# Shaping a nanobody against an acyl carrier protein

A methionine lies on a helix of the acyl carrier protein from a Rhodospirillaceae bacterium, offering a flexible, greasy side chain beside a run of acidic residues. This patch is the site for a 123-residue nanobody. All structures here, and all verdicts on whether an edit strengthens, weakens or maintains binding, come from computation rather than measurement.

Target sequence: MATGTDHQPSPDTFAALYEVIGGFNKTGTVLTPGTRFSEDLNFDSLVVMEFVAEVEDRFDISVPLNLLPDIATIADFAVALEKIVAEDRR

Starting nanobody: QVQLVESGGGLVQAGGSLRLSCAASGRTSSIAIMGWFRQAPGKERESVAAIRFSNDMLHYADSVKGRFTISRDNSKNTVYLQMNSLKPEDTAVYYCAAKLRGSDRPGSEYDYWGQGTQVTVSS

Predicted structure:
Amino acid sequence: MATGTDHQPSPDTFAALYEVIGGFNKTGTVLTPGTRFSEDLNFDSLVVMEFVAEVEDRFDISVPLNLLPDIATIADFAVALEKIVAEDRR
Amino acid sequence: QVQLVESGGGLVQAGGSLRLSCAASGRTSSIAIMGWFRQAPGKERESVAAIRFSNDMLHYADSVKGRFTISRDNSKNTVYLQMNSLKPEDTAVYYCAAKLRGSDRPGSEYDYWGQGTQVTVSS
């Protein structure tokens, strides 16, 4: 039995994340699905908190704390974000 | 409109403790993050601690980890900074700041700031 259709995040999810990340992207790094928050964007823990808060506001969701340690790239976040949004479709 | 009022600053001997309070009033339901910042004479303002209201995610500057604790009281719209094991280098004006949901300011900018409270740690 197939597990679902969530193998790749949608282009709309990436576009929304790029808009939010743009407010924190002071060096003008080119954003791709493989861009890493720490190594490529230099996000520290405060910037991560601020970024997550903006994502929560934009998507009207709550991001569980236990997901953040497993997220390194924009694609990782996009996958997690789509799962959260799908669960909120009640 | 949100107003932030800090209290609890003062003079304390090294090794001592203080608790700062930041009371928020006005349209407080729109607050996403509250943080404590400090500025010592001749230095740039730096973050000290922050708390995200949706899930109590916490941030601490490396210089204060293990000594300072940020917390909040949901019933009072108040955020606290418990400062233990104070050192002379903790001497600064401490500011409370709030970042709102739906803010149109760029990413890391905070929307409202308190007037600050002086903390002086003597040896």
């Amino acid at each position: 039995m197939a597990t679902g259709t969530d193998h790749q995040p949608s282009p709309d999810t990436f576009a929304a994340l790029y808009e939010v990340i743009g407010g924190f992207n002071k060096t003008g790094t080119v954003l791709t699905p493989g861009t890493r928050f720490s190594e490529d964007l230099n996000f520290d823990s405060l910037v991560v908190m601020e970024f997550v808060a903006e994502v929560e506001d934009r998507f009207d969701i709550s991001v569980p704390l236990n997901l953040l340690p497993d997220i390194a790239t924009i694609a990782d976040f996009a996958v997690a974000l789509e799962k959260i949004v799908a669960e909120d479709r009640r | 409109q949100v107003q932030l009022v800090e209290s609890g600053g003062g003079l304390v001997q090294a090794g001592g403790s203080l608790r700062l309070s930041c009371a928020a009033s006005g349209r407080t339901s729109s607050i996403a993050i509250m943080g404590w910042f400090r500025q010592a004479p001749g230095k740039e303002r730096e973050s000290v601690a922050a708390i995200r209201f949706s899930n109590d995610m916490l941030h601490y500057a490396d210089s204060v980890k293990g000594r300072f604790t940020i917390s909040r009281d949901n019933s009072k719209n108040t955020v606290y900074l418990q400062m233990n094991s104070l050192k002379p280098e903790d001497t600064a004006v401490y500011y409370c700041a709030a970042k709102l949901r739906g803010s149109d300011r760029p990413g890391s900018e905070y929307d409202y700031w308190g007037q600050g409270t002086q903390v002086t740690v003597s040896s």

Numbering runs sequentially along each chain, not by an antibody scheme. In the starting model, the binding loops CDR1 and CDR2 gather around target Met49, while CDR3 reaches target Glu50, Glu54 and Asp57. Every edit is to the nanobody, and each candidate is compared with the parent sequence, the best design up to that point.

## Around the target's methionine

What happens with isoleucine 33 to valine in CDR1 and alanine 50 to valine in CDR2?

Prediction: The pair is strongly disfavored by the calculation. Both original residues rest against target Met49, and Ile33 also meets target Glu50 and Ala53. The candidate cannot be placed reliably on the target, so neither edit can be singled out.

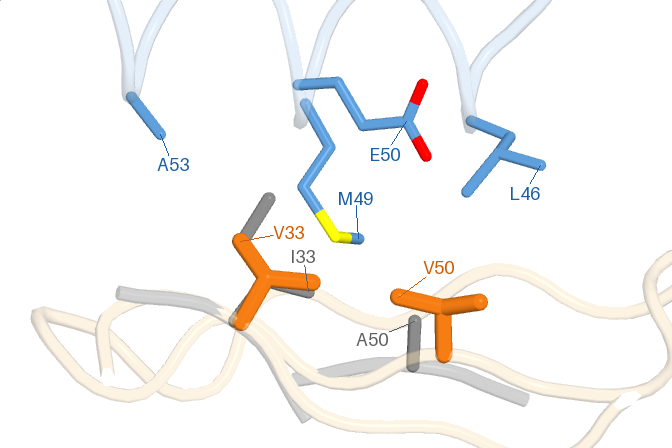
Isoleucine 33 to valine and alanine 50 to valine near target Met49, Glu50 and Ala53, with old side chains gray, new ones orange and target residues blue. Only one of the repeated predictions is pictured each time, with dashes for its possible hydrogen bonds; only those that persist from model to model count as bonds in the text.

How about arginine 52 to phenylalanine in CDR2, with proline 106 to threonine and serine 108 to asparagine in CDR3?

Prediction: The calculation strongly favors this candidate, which becomes the parent sequence. Arg52 forms a salt bridge with target Glu56; Phe52 instead lies against target Met49, Ala53 and Glu56. Ser108's hydrogen bond to target Glu50 disappears, and neither new CDR3 residue holds a steady contact. A nonpolar ring may suit the methionine patch better than a charge, though the edits are not separated.

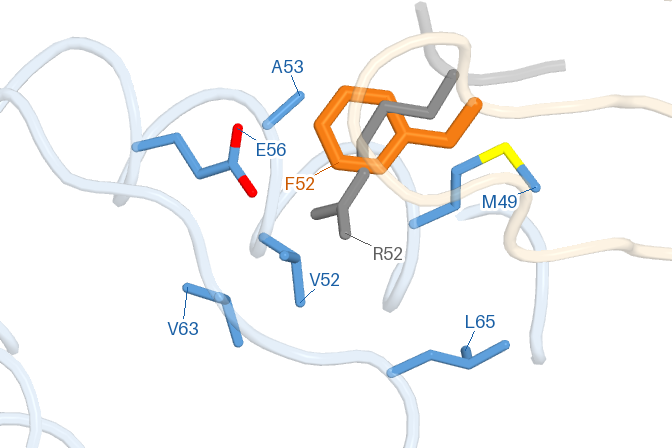
Arginine 52 to phenylalanine beside target Met49, Val52, Ala53 and Glu56.

## Along the acidic helix

What follows from isoleucine 33 to valine, joined in CDR3 by arginine 101 to tyrosine and glycine 107 to arginine?

Prediction: These edits are heavily disfavored. In the parent sequence, Ile33 contacts target Met49 and Glu50, while the two CDR3 residues only graze the target. No dependable complex emerges. Val33 has now appeared in two poor candidates, which suggests a cost without proving one.

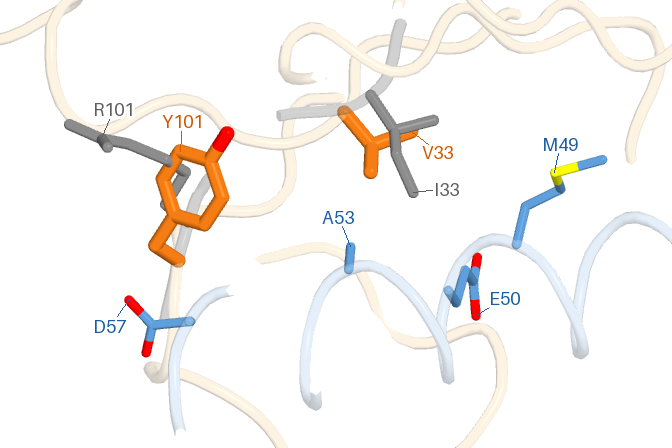
Isoleucine 33 to valine and arginine 101 to tyrosine, with target Met49, Glu50, Ala53 and Asp57.

How does the design fare with phenylalanine 52 to proline, glycine 107 to glutamate and tyrosine 110 to phenylalanine?

Prediction: It is disfavored by a wide margin. Pro52 reaches only target Met49, and Phe110 in CDR3 lacks the hydroxyl that bonds to target Glu50. Binder Asn55 also loses its hydrogen bond to the backbone of target Val63. New contacts, including those of Glu107 with target Lys26 and Val47, apparently fail to compensate.

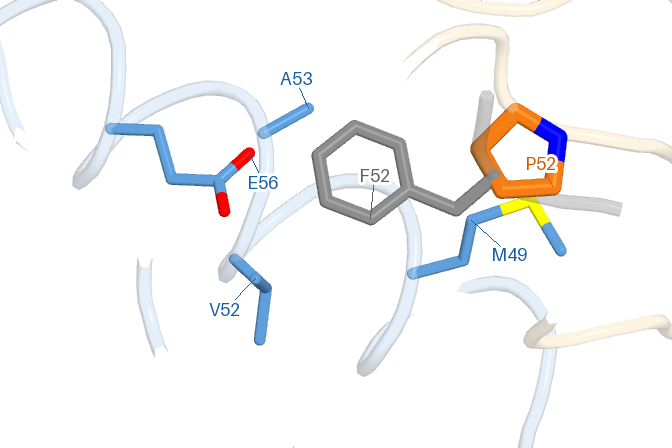
Phenylalanine 52 to proline facing target Met49, Val52, Ala53 and Glu56.

What does glycine 102 to arginine, in CDR3, do alone?

Prediction: The calculation is essentially indifferent, and the parent sequence stays. Arg102 keeps glycine's backbone hydrogen bond to target Asp57 and also leans against that residue. No salt bridge appears, a reminder that a positive charge near acids need not pay off.

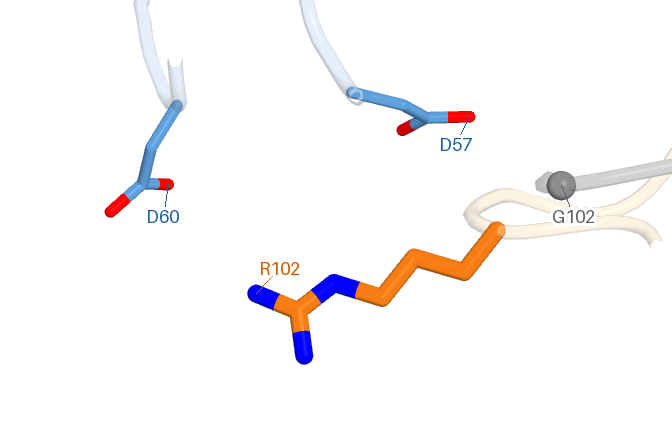
Glycine 102 to arginine near target Asp57 and Asp60.

## The margins of the site

What is the effect of leucine 58 to threonine in CDR2?

Prediction: This single edit is strongly disfavored. Leu58 only brushes target Met49, yet the candidate has no reliable bound arrangement. Contacts do not explain this; perhaps a larger nonpolar side chain supports the loop's shape.

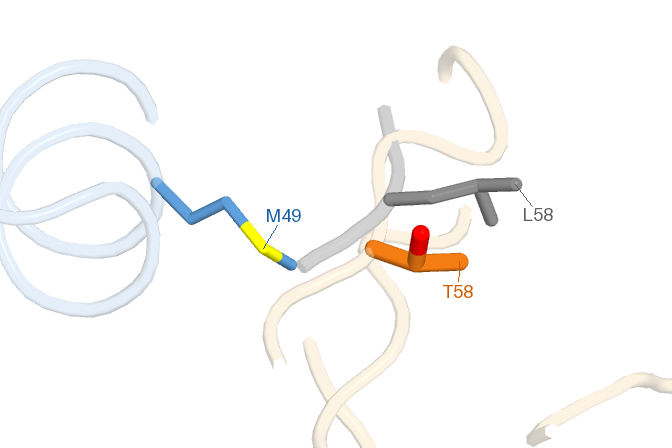
Leucine 58 to threonine near target Met49.

And glycine 102 to tryptophan?

Prediction: The calculation sharply disfavors it. Glycine's backbone bonds to target Asp57, whereas the tryptophan candidate finds no convincing placement. Since arginine is tolerated, the trouble may be the broad, rigid double ring rather than the loss of glycine.

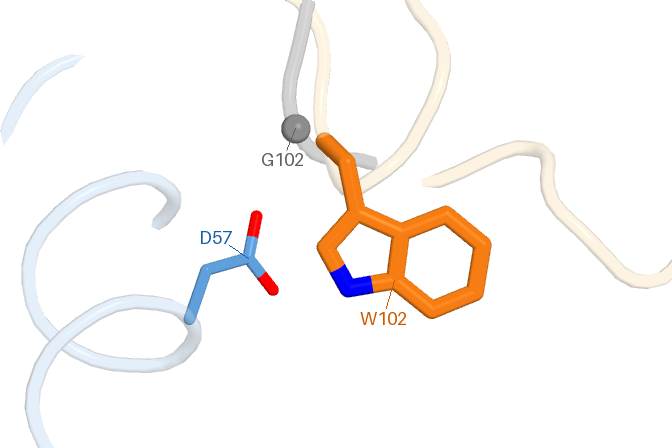
Glycine 102 to tryptophan, overlaid on the parent sequence's pose beside target Asp57.

What comes of combining isoleucine 51 to leucine, leucine 58 to valine and tyrosine 110 to phenylalanine?

Prediction: The combination is strongly disfavored. The two original CDR2 residues hardly reach target Met49, while Tyr110 lies against target Glu50 and hydrogen-bonds to it. Phenylalanine cannot make that bond, but without a trustworthy complex the cause stays open.

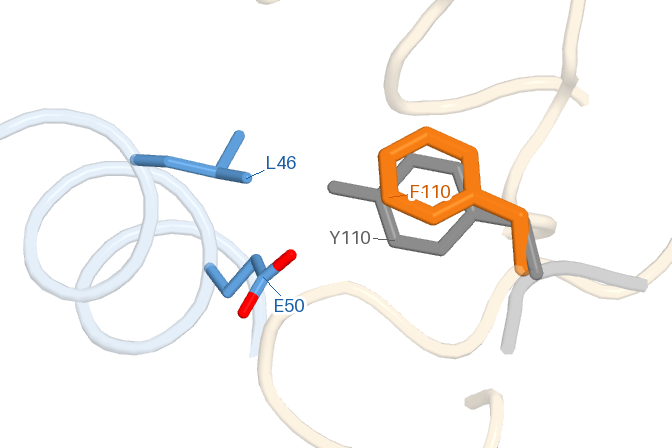
Tyrosine 110 to phenylalanine, superimposed on the parent sequence's pose near target Leu46 and Glu50.

## CDR2 and the nonpolar patch

How does phenylalanine 52 to tryptophan compare?

Prediction: Tryptophan is heavily disfavored by the calculation. Phe52 fits against target Met49, Ala53 and Glu56, but with Trp52 the model settles on no clear binding position. The larger ring probably exceeds the room available.

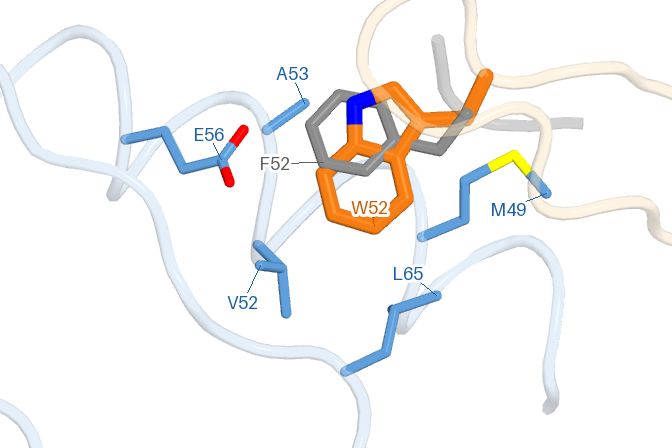
Phenylalanine 52 to tryptophan among target Met49, Val52, Ala53, Glu56 and Leu65.

What about phenylalanine 52 to leucine?

Prediction: Leucine is favored and enters the parent sequence. It keeps contact with target Met49 and Ala53 and trades target Glu56 for target Val52. Its partners are now all nonpolar, a plausible reason for a gain that belongs to this edit alone.

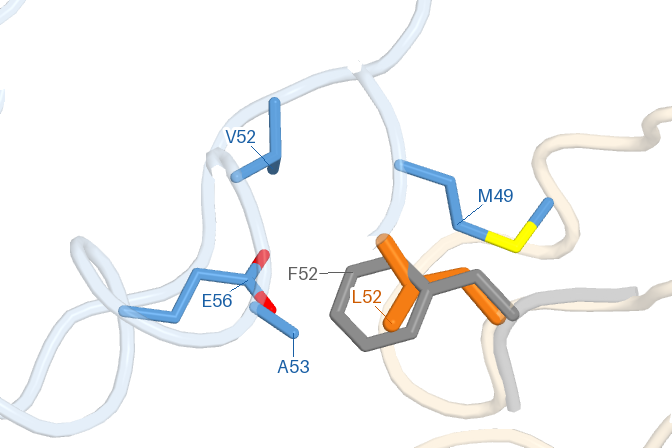
Phenylalanine 52 to leucine beside target Met49, Val52, Ala53 and Glu56.

What if CDR2 takes serine 54 to glutamine, methionine 57 to isoleucine and histidine 59 to isoleucine?

Prediction: The calculation strongly disfavors the set. In the parent sequence, Ser54 hydrogen-bonds to target Glu56, Met57 nestles among target Val48, Met49, Leu65 and Leu68, and His59 bonds to target Ser45 and the backbone of Leu46. An isoleucine side chain cannot replace histidine's hydrogen bonds, but no credible complex shows which change matters most.

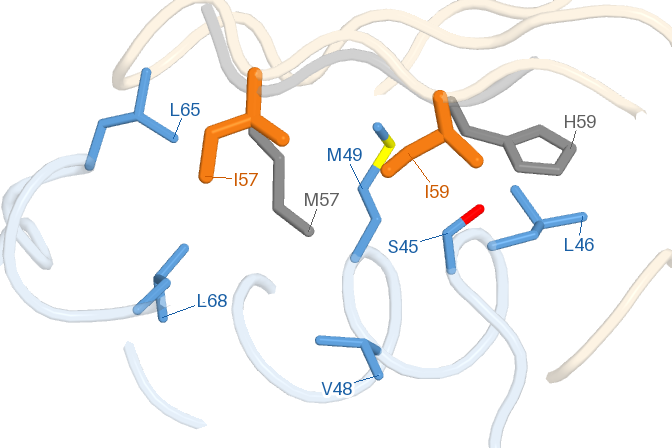
Methionine 57 to isoleucine and histidine 59 to isoleucine, overlaid on the parent sequence's pose with target Ser45, Leu46, Met49 and Leu65.

Where do methionine 57 to valine and, in CDR3, aspartate 104 to tyrosine lead?

Prediction: Together they are greatly disfavored. Val57 still touches target Leu65 and Leu68 but loses target Val48 and Met49. Unlike the aspartate, Tyr104 engages the target, at Val20, Gly23, Phe24 and Glu54. Those additions may not make up for methionine's reach, or may themselves be costly.

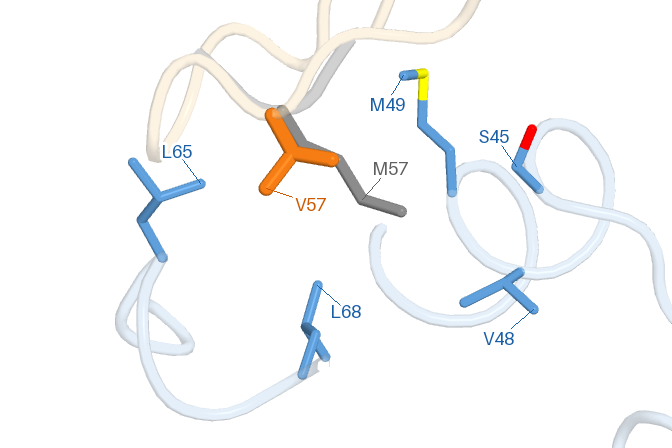
Methionine 57 to valine near target Val48, Met49, Leu65 and Leu68.

## Where the acidic helix meets a loop

What results from glycine 102 to tyrosine with threonine 106 to proline?

Prediction: The calculation favors this pair, and both edits are carried forward. In the current parent sequence Gly102 only skims target Asp57. Tyr102 rests against it, bonds to it through the binder backbone and adds a hydrogen bond to target Asp60. The restored Pro106 gives up contacts that Thr106 by now makes with target Phe24 and Glu50. Tyrosine looks the likelier contributor, but is not tested alone.

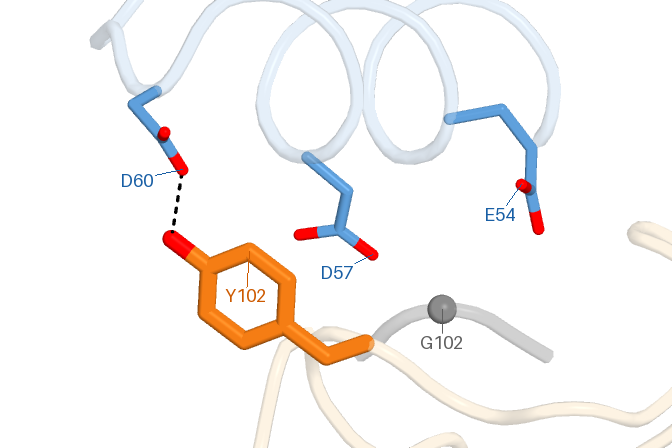
Glycine 102 to tyrosine with target Glu54, Asp57 and Asp60.

How do alanine 50 to leucine, serine 54 to leucine and asparagine 55 to serine perform?

Prediction: They are disfavored by a large margin. Originally, Ala50 meets target Met49, Ser54 bonds to target Glu56, and Asn55 bonds to the backbone of target Val63 while touching target Leu65. The candidate's placement is uncertain, so crowding and lost hydrogen bonds remain only possible explanations.

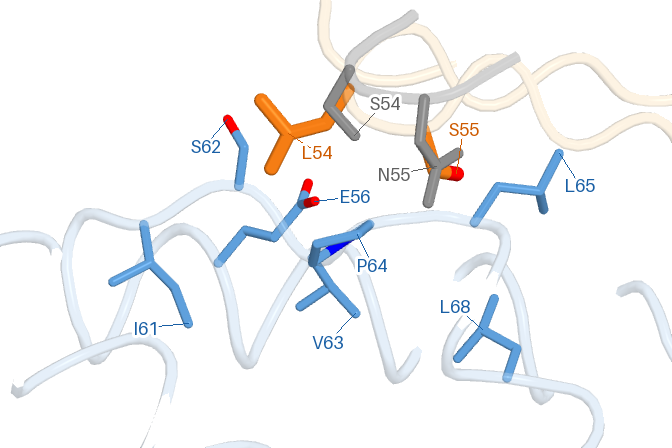
Asparagine 55 to serine and serine 54 to leucine, superimposed on the parent sequence's pose near target Glu56, Val63 and Leu65.

What about serine 54 to glycine, tyrosine 102 to leucine and glycine 107 to leucine?

Prediction: This candidate is strongly disfavored. Gly54 loses the hydrogen bond to target Glu56, Leu102 loses the one to target Asp60, and binder Ile33 and His59 shed contacts. Leu107 now presses on target Val47 and Glu50, and salt bridges form elsewhere, so CDR3 may be gaining contacts at the other loops' expense.

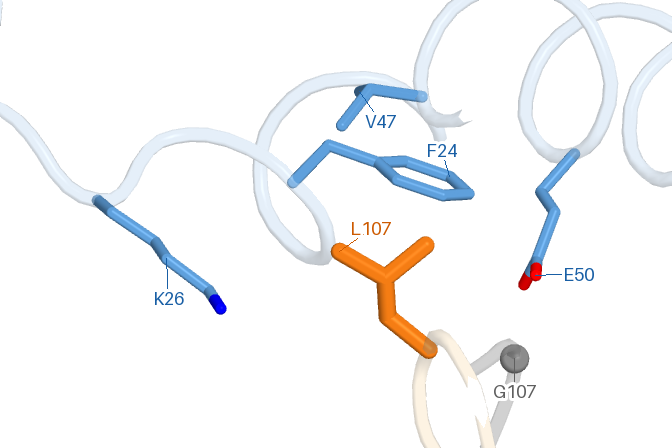
Glycine 107 to leucine, with the old binder overlaid on the new pose near target Phe24, Lys26, Val47 and Glu50.

What happens when tyrosine 102 to leucine is paired with leucine 58 to isoleucine?

Prediction: The result is roughly neutral, and the parent sequence is retained. Ile58, like leucine, scarcely meets target Met49. Leu102 preserves the contacts with target Asp57 but not the bond to target Asp60, suggesting that this bond is dispensable.

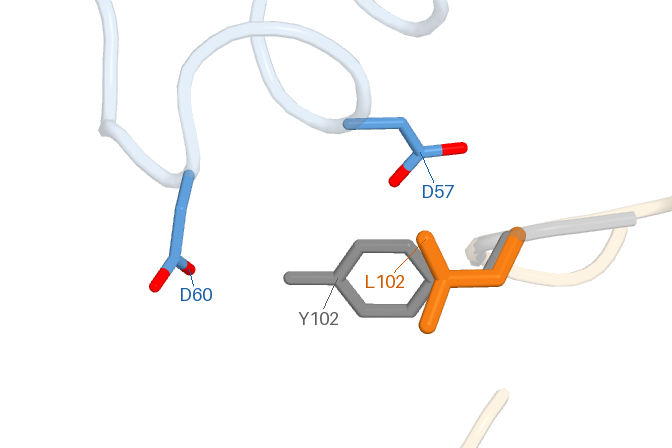
Tyrosine 102 to leucine beside target Asp57 and Asp60.

## Across the helix face

How does the calculation treat leucine 52 to isoleucine with glycine 107 to arginine?

Prediction: It strongly disfavors them. Ile52 keeps target Met49 and Ala53 but misses target Val52. Arg107 settles against target Phe24, which glycine only grazes, and binder Tyr110 no longer lies against target Glu50. Either branching close to the backbone at 52 or bulk at 107 could be responsible.

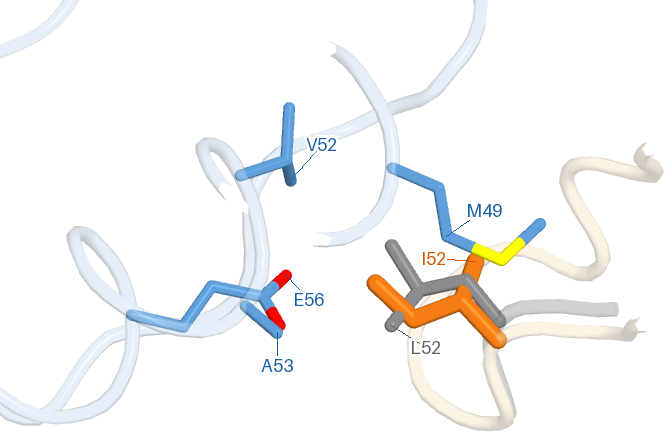
Leucine 52 to isoleucine facing target Met49, Val52, Ala53 and Glu56.

## The whole interface

The best design overall is: QVQLVESGGGLVQAGGSLRLSCAASGRTSSIAIMGWFRQAPGKERESVAAILFSNDMLHYADSVKGRFTISRDNSKNTVYLQMNSLKPEDTAVYYCAAKLRYSDRPGNEYDYWGQGTQVTVSS

It differs from the start by arginine 52 to leucine, glycine 102 to tyrosine and serine 108 to asparagine. The calculation strongly favors it over the starting nanobody and models its interface with confidence.

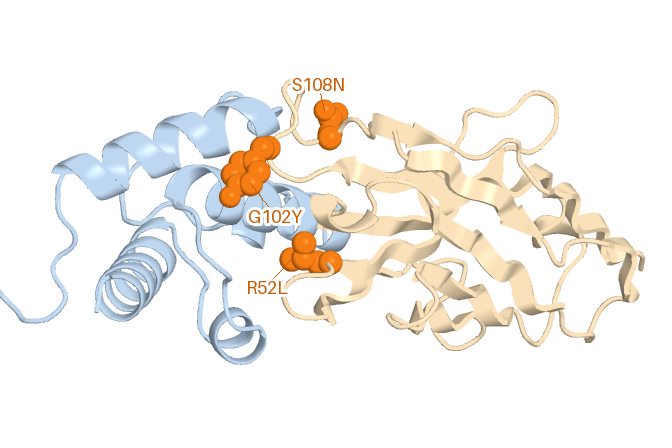
The final complex, with the target pale blue, the binder pale orange and side chains that differ from the start as orange spheres.

The predictions favor a nonpolar cover over target Met49, built from binder Ile33, Ala50, Leu52 and the long, flexible Met57. The clearest preference is at binder position 52, where leucine outdoes phenylalanine and tryptophan fares badly.

Around that cover, the favored design keeps polar partners: Ser54 for target Glu56, Asn55 for the backbone of target Val63, His59 for target Ser45, Lys99 for target Glu54 and Tyr110 for target Glu50. None is tested alone. At binder position 102, tyrosine or leucine can lie against target Asp57, and position 58 appears to want leucine or isoleucine despite minimal contact.

The predictions argue directly against tryptophan at binder positions 52 and 102 and threonine at 58. Less certainly, because the edits come in groups, they argue against shortening Ile33 or Met57, enlarging Ala50, replacing Gly107, or removing the hydroxyls of Ser54 and Tyr110. In these models, new contacts at the rim do not rescue a candidate whose hold around the methionine has loosened.